The target was the bacterial insertion-sequence transposase InsK: MGRKPRTRLKRTPIEGGKRERRKTEIVQELMTEFSLDLLLKAIKLARWTYYYHLKQLDKTDKDQELKAEIQSIFIEHKGNYGYRRIYLELRNRGYLVNHKRVQGLMKVLNLQAKMRQKRK

The starting binder was a nanobody, numbered sequentially along its chain: DVQLVESGGGLVQAGGSLGLSCAASGTISSDYNAGWYRQAPGKQREMVATSFSDGGTEYADSAKGRFTISRDNAKNTVYLQMNSLKPEDTAVYYCNYQENIDDYYYYEYWGQGTQVTVSS

The predicted pose of the binder on its target:
């Protein structure tokens, strides 16, 4: 699978403009009909800007769902699961997020596992 | 692109041991989780063991105490030592790599699978 371009423009705003976010949404909608390269050229959107905003859109939606699911899994296993186990269970449930994000969200939710010590 | 080269499967008698290995060829960052999943006929694929990029490991309950996962970061290779094998360990074993990109995304790679058959 391909990787993002390695070179980033040094002063590109992290938040991005409302215009660039909207352009990204339009490209996503039209990719079923046109190639990505054609769309980016036509709408005058840099490829790295597209990937940046695509990630931002996905992160917002995923955070809302992930917090609820993490809490559910944590409660279901009586607080015995740490972030690695919760990450693996999330994968079983079809969530494709990095285990480091799971760890971060558990910290935000003030969830702390104690039970990994049983094996030592 | 990255390809996984699995080896080590085969037929073994109950109580025996078998070692699996999986090497990632091509360019991959050092920030990856790697492990093994298995699927028996008519069953869902399940995690067996995962080695996390931060050095942690997780095992399925059915594997704890019998299986040991290890890795060689210099060779981008993950190993699964399976001891005290039982007929219920019979399955196709799939190597899985998760190359972490950022907090939310990872590239995922799967091996083609190797058959492990444990006879009674």
């Amino acid at each position: 699978m391909g990787r993002k371009p390695r070179t980033r423009l040094k002063r590109t705003p992290i938040e991005g403009g409302k215009r660039e976010r909207r352009k990204t949404e339009i490209v996503q909608e039209l990719m079923t009909e046109f190639s990505l390269d054609l769309l980016l050229k036509a709408i005058k959107l840099a490829r790295w800007t597209y990937y940046y905003h695509l990630k931002q859109l996905d992160k917002t939606d995923k955070d809302q769902e992930l917090k609820a699911e993490i809490q559910s899994i944590f409660i279901e296993h009586k607080g015995n699961y740490g972030y690695r186990r919760i990450y693996l269970e999330l994968r079983n449930r079809g969530y494709l997020v990095n285990h480091k994000r799971v760890q971060g969200l558990m910290k935000v939710l003030n969830l702390q596992a104690k039970m990994r010590q049983k094996r030592k | 692109d990255v390809q996984l080269v699995e080896s080590g499967g085969g037929l073994v008698q109950a109580g025996g041991s078998l070692g699996l290995s999986c090497a990632a060829s091509g360019t991959i960052s050092s920030d990856y989780n790697a492990g093994w999943y298995r699927q028996a006929p008519g069953k869902q694929r399940e995690m067996v063991a995962t080695s996390f990029s931060d050095g942690g490991t997780e095992y399925a309950d059915s594997a704890k105490g019998r299986f040991t996962i290890s890795r060689d970061n210099a060779k981008n290779t993950v190993y699964l030592q399976m001891n005290s094998l039982k007929p219920e360990d019979t399955a196709v074993y799939y190597c899985n790599y998760q190359e972490n990109i950022d907090d939310y995304y990872y590239y995922e790679y799967w091996g083609q699978g190797t058959q492990v058959t444990v006879s009674s």

All structures and effects on binding described here were computed, and should be read as plausible estimates rather than measurements.

The first variant combined F52S in the binder's CDR2 loop with Y105K in CDR3. Neither old residue had assignable contacts, because the starting design could not be placed reliably on the target. The result was a loss of predicted affinity. The variant could not be placed either, so no contact explained the cost of removing the two aromatic rings.

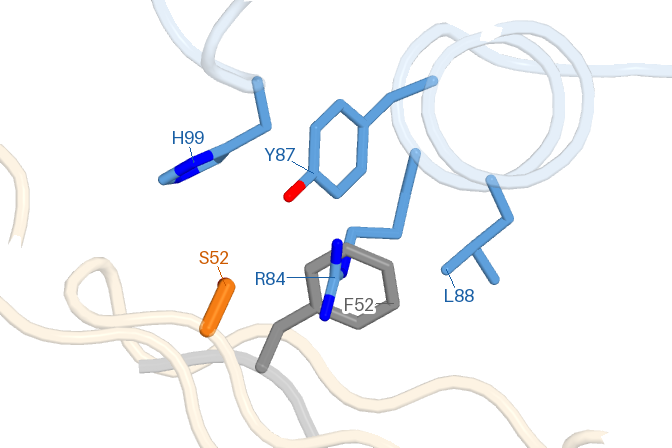
F52S near target Arg84, Tyr87, Leu88 and His99, with the old side chain gray, the new one orange and target residues blue. These views use one predicted model apiece and draw its polar contacts as dashes; the text follows the consensus of the predictions, so the two can differ.

G56I and Y107N were also made in the starting design, where Gly56 and Tyr107 had no defined partners. Together they produced much tighter predicted binding. A credible pose emerged, with binder Ile56 against target Arg84 and binder Asn107 making no lasting contact. Added nonpolar surface or the removal of an obstructive ring may have helped. This variant became the reference, the design on which further swaps were made.

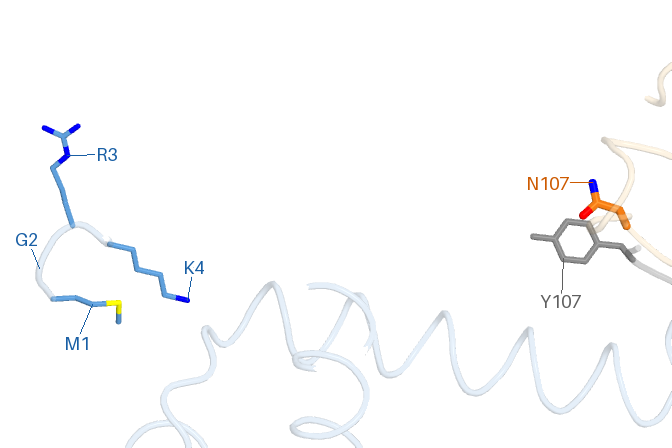
Y107N, shown with target Met1, Gly2, Arg3 and Lys4.

T50I replaced a threonine resting on target Leu88, and Y104S a tyrosine that lay against target Arg101 and hydrogen-bonded to it and to Asp63. For this variant, modelled binding deteriorated sharply. Binder Ile50 kept the leucine contact, but Ser104 found no steady partner. Binder Phe52 also left target Leu88, and one backbone hydrogen bond was exchanged for another. Serine was probably too short to cover the distance the tyrosine had spanned.

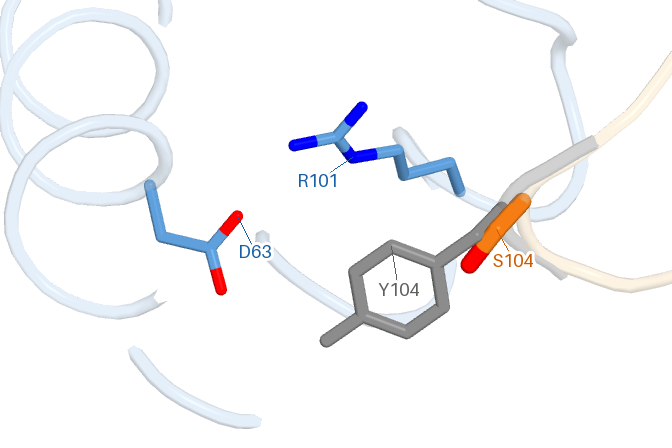
Y104S beside target Asp63 and Arg101.

D31T, D54W, Y59F and Y106K came together. Binder Asp31 and Asp54 had formed salt bridges with target Lys100 and Arg84, respectively; binder Tyr59 had grazed target Arg85, and binder Tyr106 had lain along the target's Leu96–Asn98 loop. The set amounted to a severe downgrade in predicted binding. No dependable pose remained. Removing two acids and adding a lysine plausibly suited this basic surface poorly, although no single swap could be blamed.

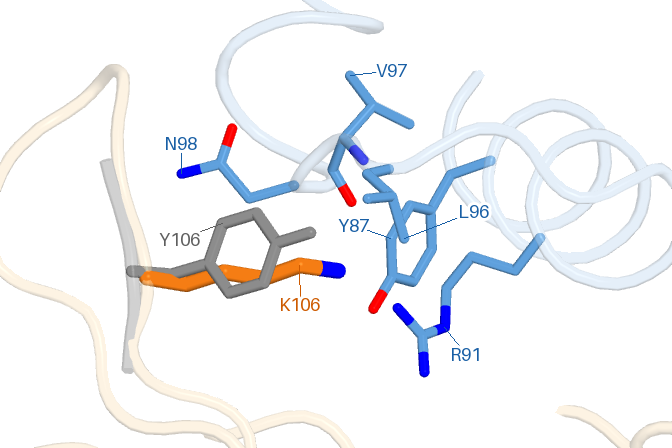
Y106K laid onto the earlier pose, with target Tyr87, Arg91 and Leu96–Asn98.

The next swaps were N33D, E58I, Y105V and E108Q. Binder Asn33 had hydrogen-bonded to target His99, while the two glutamates had paired with target Arg85 and Arg91, the first also touching Leu88. Binder Tyr105 had only brushed target Lys55, Lys59 and Asn98. The variant gained predicted affinity and became the reference.

In a shifted pose, binder Ile58 met target Arg84, Tyr87 and Leu88, and binder Met47 settled against target Tyr87 and Arg91. The new valine fitted against the target's Leu96–Asn98 loop, its backbone bonding to target Gln28. Binder Gln108 hydrogen-bonded to target Arg91 and touched Leu96, whereas binder Asp33 scarcely reached target His99. Better packing apparently outweighed the lost salt bridges, though the credit belonged to the set as a whole.

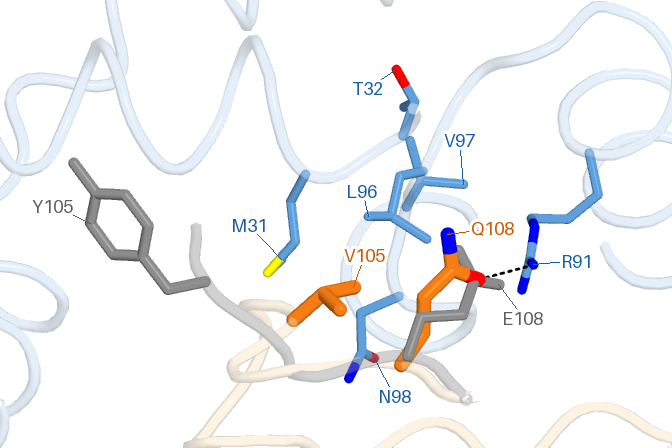
Y105V and E108Q, with the old binder laid onto the new pose, near target Met31, Arg91 and Leu96–Asn98.

I56G removed the isoleucine lying on target Arg84, and Y104K replaced a ring that now rested on target Leu54 and Lys59. Compared with the reference, the pair produced tighter computed binding. Binder Gly56 only skimmed the arginine, so a side chain there seemed dispensable. Binder Lys104 lay against target Leu54 and Leu57 and bonded through its backbone to target Asn98. Lysine's long hydrocarbon stem can pack against leucines, which may have offset its closeness to the like charge of target Arg101. Both swaps were carried forward.

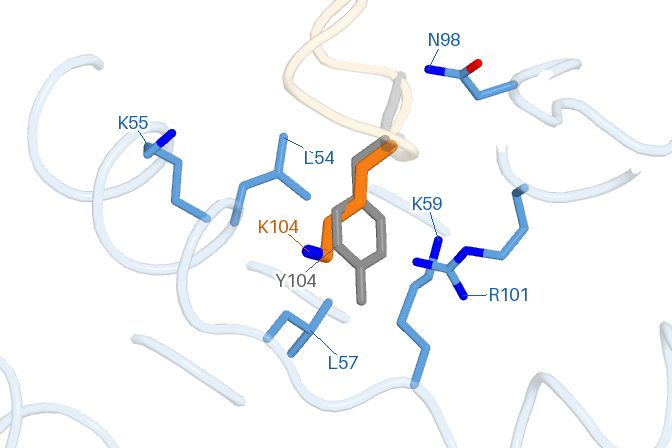
Y104K among target Leu54, Leu57, Lys59, Asn98 and Arg101.

D33G and D103P exchanged two binder aspartates, the first at the edge of target His99, the second packed against target Lys100 and Arg101 and salt-bridged to the latter. Binding was predicted to deteriorate greatly, and the variant had no well-defined pose. Loss of the ion pair was a plausible cause, but glycine loosens a backbone and proline restricts it, so loop shape may also have suffered.

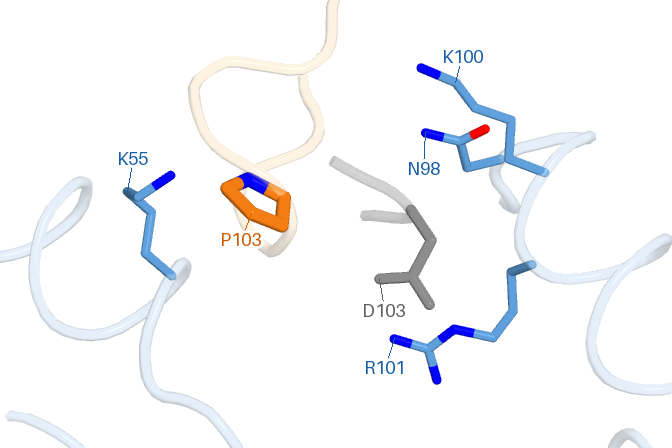
D103P laid onto the earlier pose, with target Lys55, Asn98, Lys100 and Arg101.

D103V altered the same salt-bridging aspartate, alongside Y106F. Binder Tyr106 by now sat among target Leu36, Tyr50, Tyr51 and Leu54 and hydrogen-bonded to target Arg47. The pair counted as a downgrade to modelled binding. Binder Val103 still touched target Arg101 but could not pair with its charge, and the phenylalanine lay instead on target Met31 and Leu96–Asn98. The missing carboxylate and hydroxyl had probably helped to hold CDR3 in position.

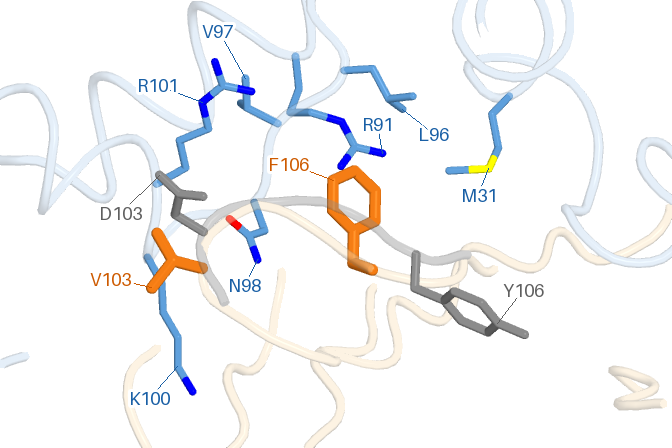
Y106F and D103V with target Met31, Leu96–Asn98, Lys100 and Arg101.

T57E changed a threonine in glancing contact with target Arg84, and I101K an isoleucine seated on target Tyr51 and Lys55. Predicted affinity fell. Binder Glu57 remained peripheral, while Lys101 held no steady contact, and binder Asp102 lost its salt bridge to target Lys55. Putting a positive charge where a nonpolar group had met a target lysine was the likelier source of harm.

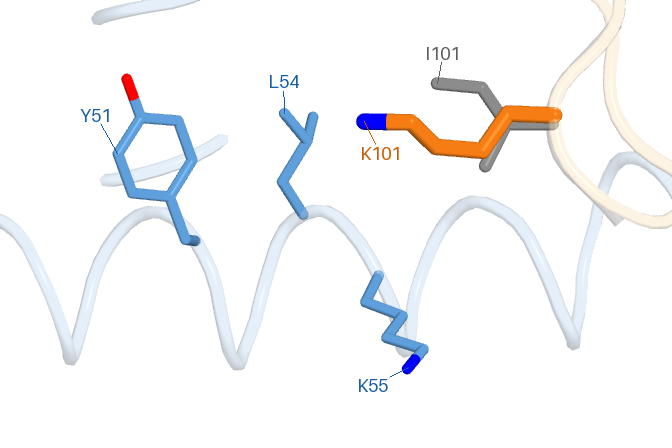
I101K beside target Tyr51, Leu54 and Lys55.

T50M lengthened a residue that just reached target Tyr87, while I58V shortened one packed against target Arg84, Arg85 and Leu88. Relative to the reference, they produced roughly equivalent predicted binding. Both new side chains rested on target Tyr87, and the valine kept the isoleucine's partners. This patch seemed to accept some redistribution of nonpolar bulk, but neither swap was retained.

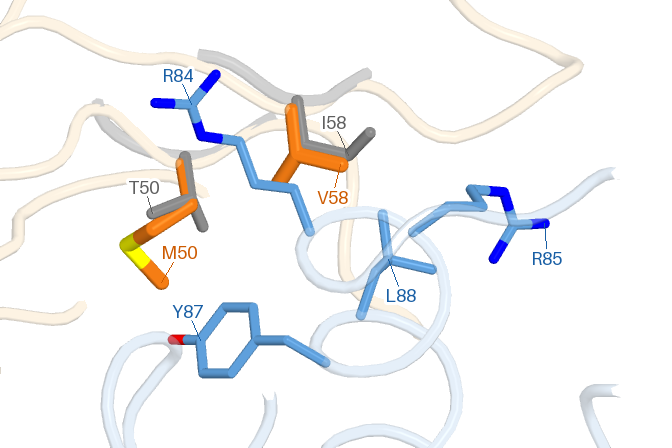
I58V and T50M with target Arg84, Arg85, Tyr87 and Leu88.

I58V was then paired with N107P, which replaced an asparagine lying against target Leu36. For this variant, computed binding deteriorated markedly. The pose moved, the valine kept only target Leu88, and the proline had no stable partner. Binder Met47 came away from target Tyr87 and Arg91, and binder Asp61 lost its salt bridge to target Arg85. Since the valine had been tolerated alongside T50M, suspicion fell mainly on proline's constraint of the backbone.

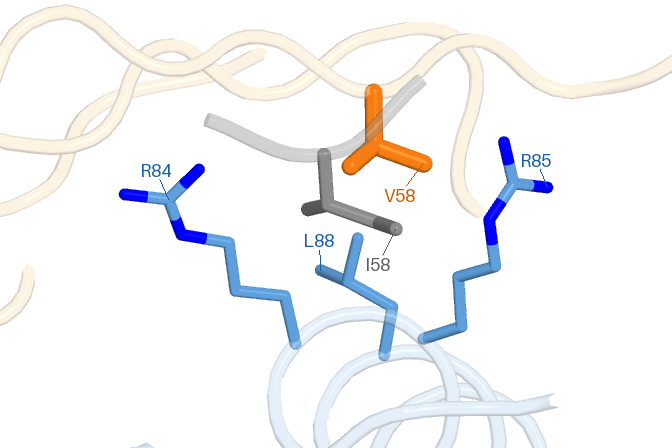
I58V beside target Arg84, Arg85 and Leu88.

D54L and N100D changed the binder's salt-bridge partner for target Arg84 and an asparagine hydrogen-bonded to target Asn98. They represented a major downgrade in expected binding, and the complex could no longer be modelled with confidence. Leucine cannot form an ion pair, and aspartate lacks the hydrogen-bond donor of an amide. Net charge was unchanged, which suggested that the placement of polar groups mattered.

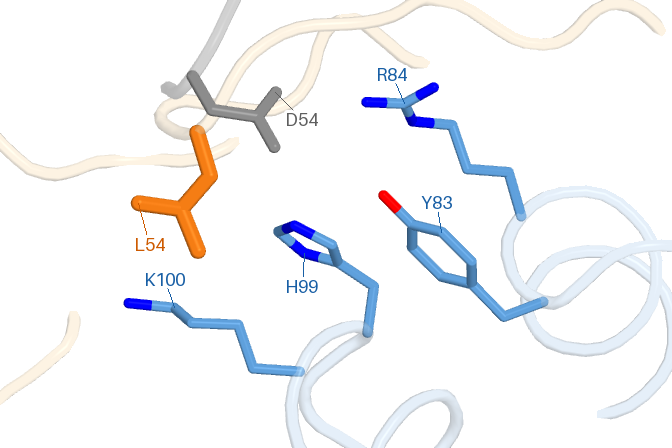
D54L laid onto the earlier pose, with target Tyr83, Arg84, His99 and Lys100.

Another variant carried N96Y, Q98F, K104T and V105I. Binder Asn96 had lightly touched target Arg91, and binder Gln98 had hydrogen-bonded to target Tyr87, Arg91 and the Val97 backbone. The lysine had lain on target Leu54 and Leu57, the valine on target Leu96–Asn98. The predicted loss of affinity was large. With no trustworthy pose, the cause stayed uncertain, but two added rings may have crowded a site organized around the glutamine's hydrogen bonds.

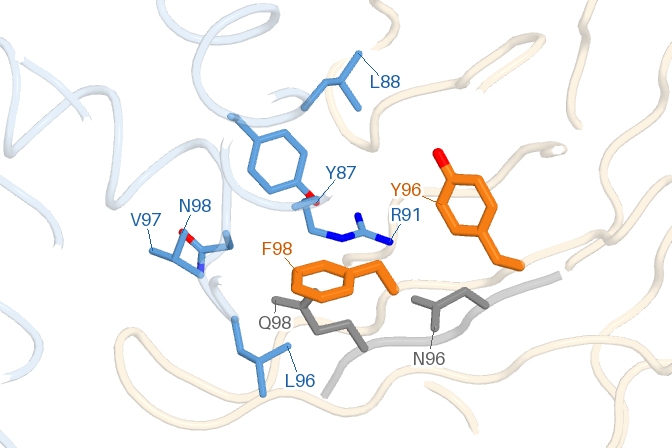
Q98F and N96Y near target Tyr87, Leu88, Arg91 and Leu96–Asn98.

D31S replaced the acid paired with target Lys100, and Y106P the tyrosine lodged among target Leu36, Tyr50, Tyr51 and Leu54. Against the reference, they produced far looser modelled binding. The serine made no lasting contact, and in an altered pose the proline lay on target Leu96–Asn98. Binder Ile101 also left target Tyr51 and Lys55. The tyrosine had probably anchored CDR3 to that helix, though the lost salt bridge could have contributed.

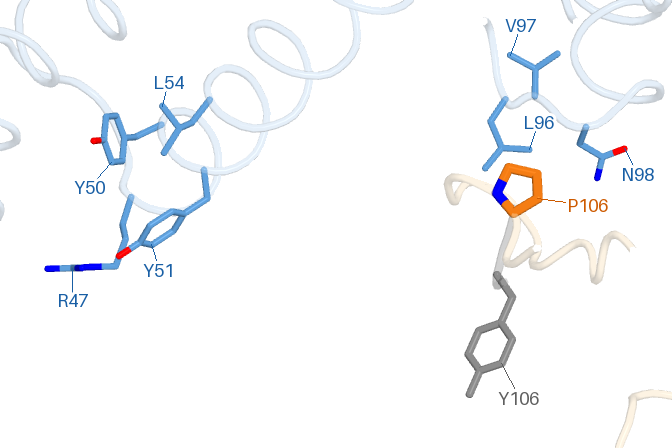
Y106P with target Arg47, Tyr50, Tyr51, Leu54 and Leu96–Asn98.

D103P and K104Q changed neighbours in the binder, one salt-bridged to target Arg101, the other resting on target Leu54 and Leu57. Binding was expected to deteriorate steeply. The proline still touched target Lys100 and Arg101, without an ion pair, and the glutamine merely grazed Arg101. Binder Ile101 again lost its packing. Any relief of charge repulsion was apparently small beside the loss of these CDR3 contacts.

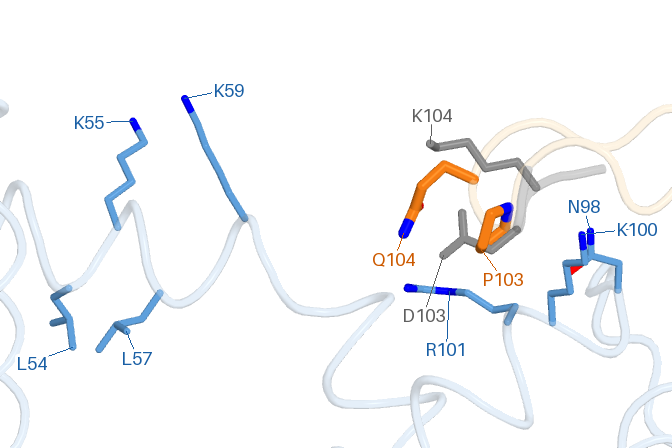
K104Q and D103P among target Leu54, Leu57, Asn98, Lys100 and Arg101.

G56S, I58N, K104H and V105D spanned two binder loops. The glycine had skimmed target Arg84, and the isoleucine had covered target Arg84, Arg85 and Leu88. The lysine had met target Leu54 and Leu57, and the valine target Leu96–Asn98. This combination was a heavy downgrade to predicted binding and left no reliable pose. Polar groups are costly to strip of water, so binder Asn58 and Asp105 were probably poor substitutes for aliphatic residues.

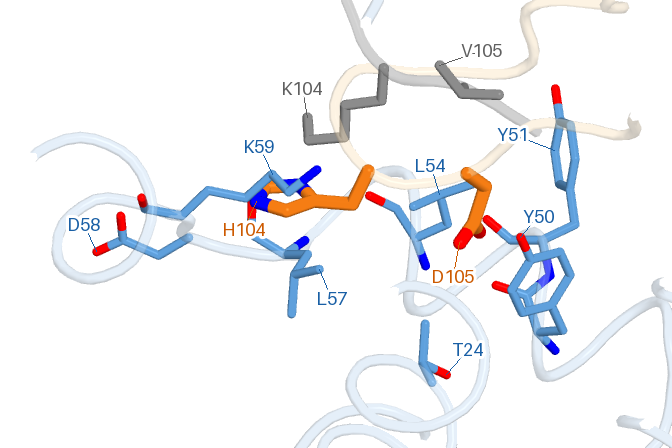
V105D and K104H laid onto the earlier pose, near target Tyr50, Tyr51, Leu54, Leu57 and Asp58.

V105L, Y106L, N107D and Q108Y rewrote a continuous stretch of CDR3. On the target, the valine had touched Leu96–Asn98, the tyrosine the helix around Tyr50, and the asparagine Leu36, while the glutamine had bonded to Arg91 and the Met31 backbone. Predicted affinity dropped substantially. The binder shifted, leaving its Leu105 and Asp107 without steady partners. Its Leu106 reached only target Leu96, and its Tyr108 lay on target Arg91 and Leu96 and bonded to the Val97 backbone. These contacts seemingly could not make up for the weakened hold on the helix.

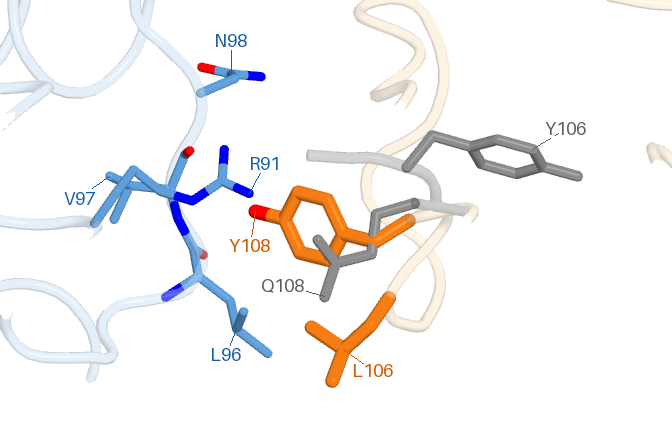
Y106L and Q108Y, with the old binder laid onto the new pose, beside target Arg91 and Leu96–Asn98.

The best design overall was the reference established by I56G and Y104K, and it was predicted to bind far better than the start. With position 56 restored to glycine, it carried N33D, E58I, Y104K, Y105V, Y107N and E108Q.

Its sequence was: DVQLVESGGGLVQAGGSLGLSCAASGTISSDYDAGWYRQAPGKQREMVATSFSDGGTIYADSAKGRFTISRDNAKNTVYLQMNSLKPEDTAVYYCNYQENIDDKVYNQYWGQGTQVTVSS

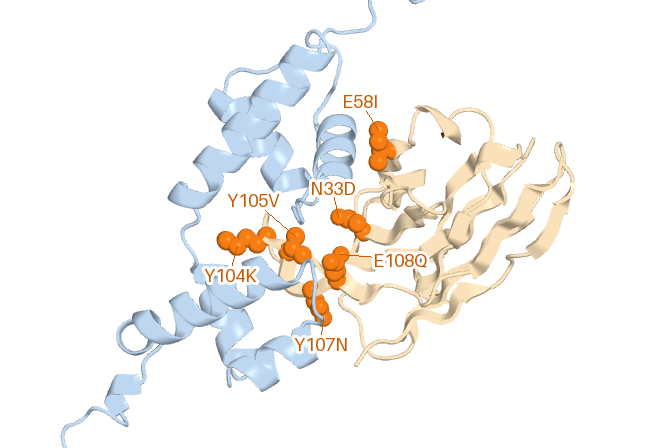
The whole final complex, with the target pale blue, the binder pale orange and side chains that differ from the start as orange spheres.

The predictions favored a binder that met this target's basic residues with well-placed acids: binder Asp31, Asp54, Asp61, Asp102 and Asp103 paired with target Lys100, Arg84, Arg85, Lys55 and Arg101, respectively. They also favored nonpolar packing on the target helix from Arg84 to Arg91, supplied by binder Met47, Phe52 and an aliphatic residue at 58. Around the target's Leu96–Asn98 loop and Arg91, the preferred binder had amides at 98, 100 and 108 and a compact valine at 105. Against the target's Arg47–Leu57 stretch, it had isoleucine at 101, lysine at 104 and tyrosine at 106.

The predictions disfavored variants that removed the paired aspartates, put proline into CDR3, replaced binder Tyr106, added aromatic bulk at binder positions 96 and 98, or exchanged the aliphatic residues at 58, 101 and 105 for polar ones. Because every variant combined swaps, these preferences were better supported as a pattern than at any single position.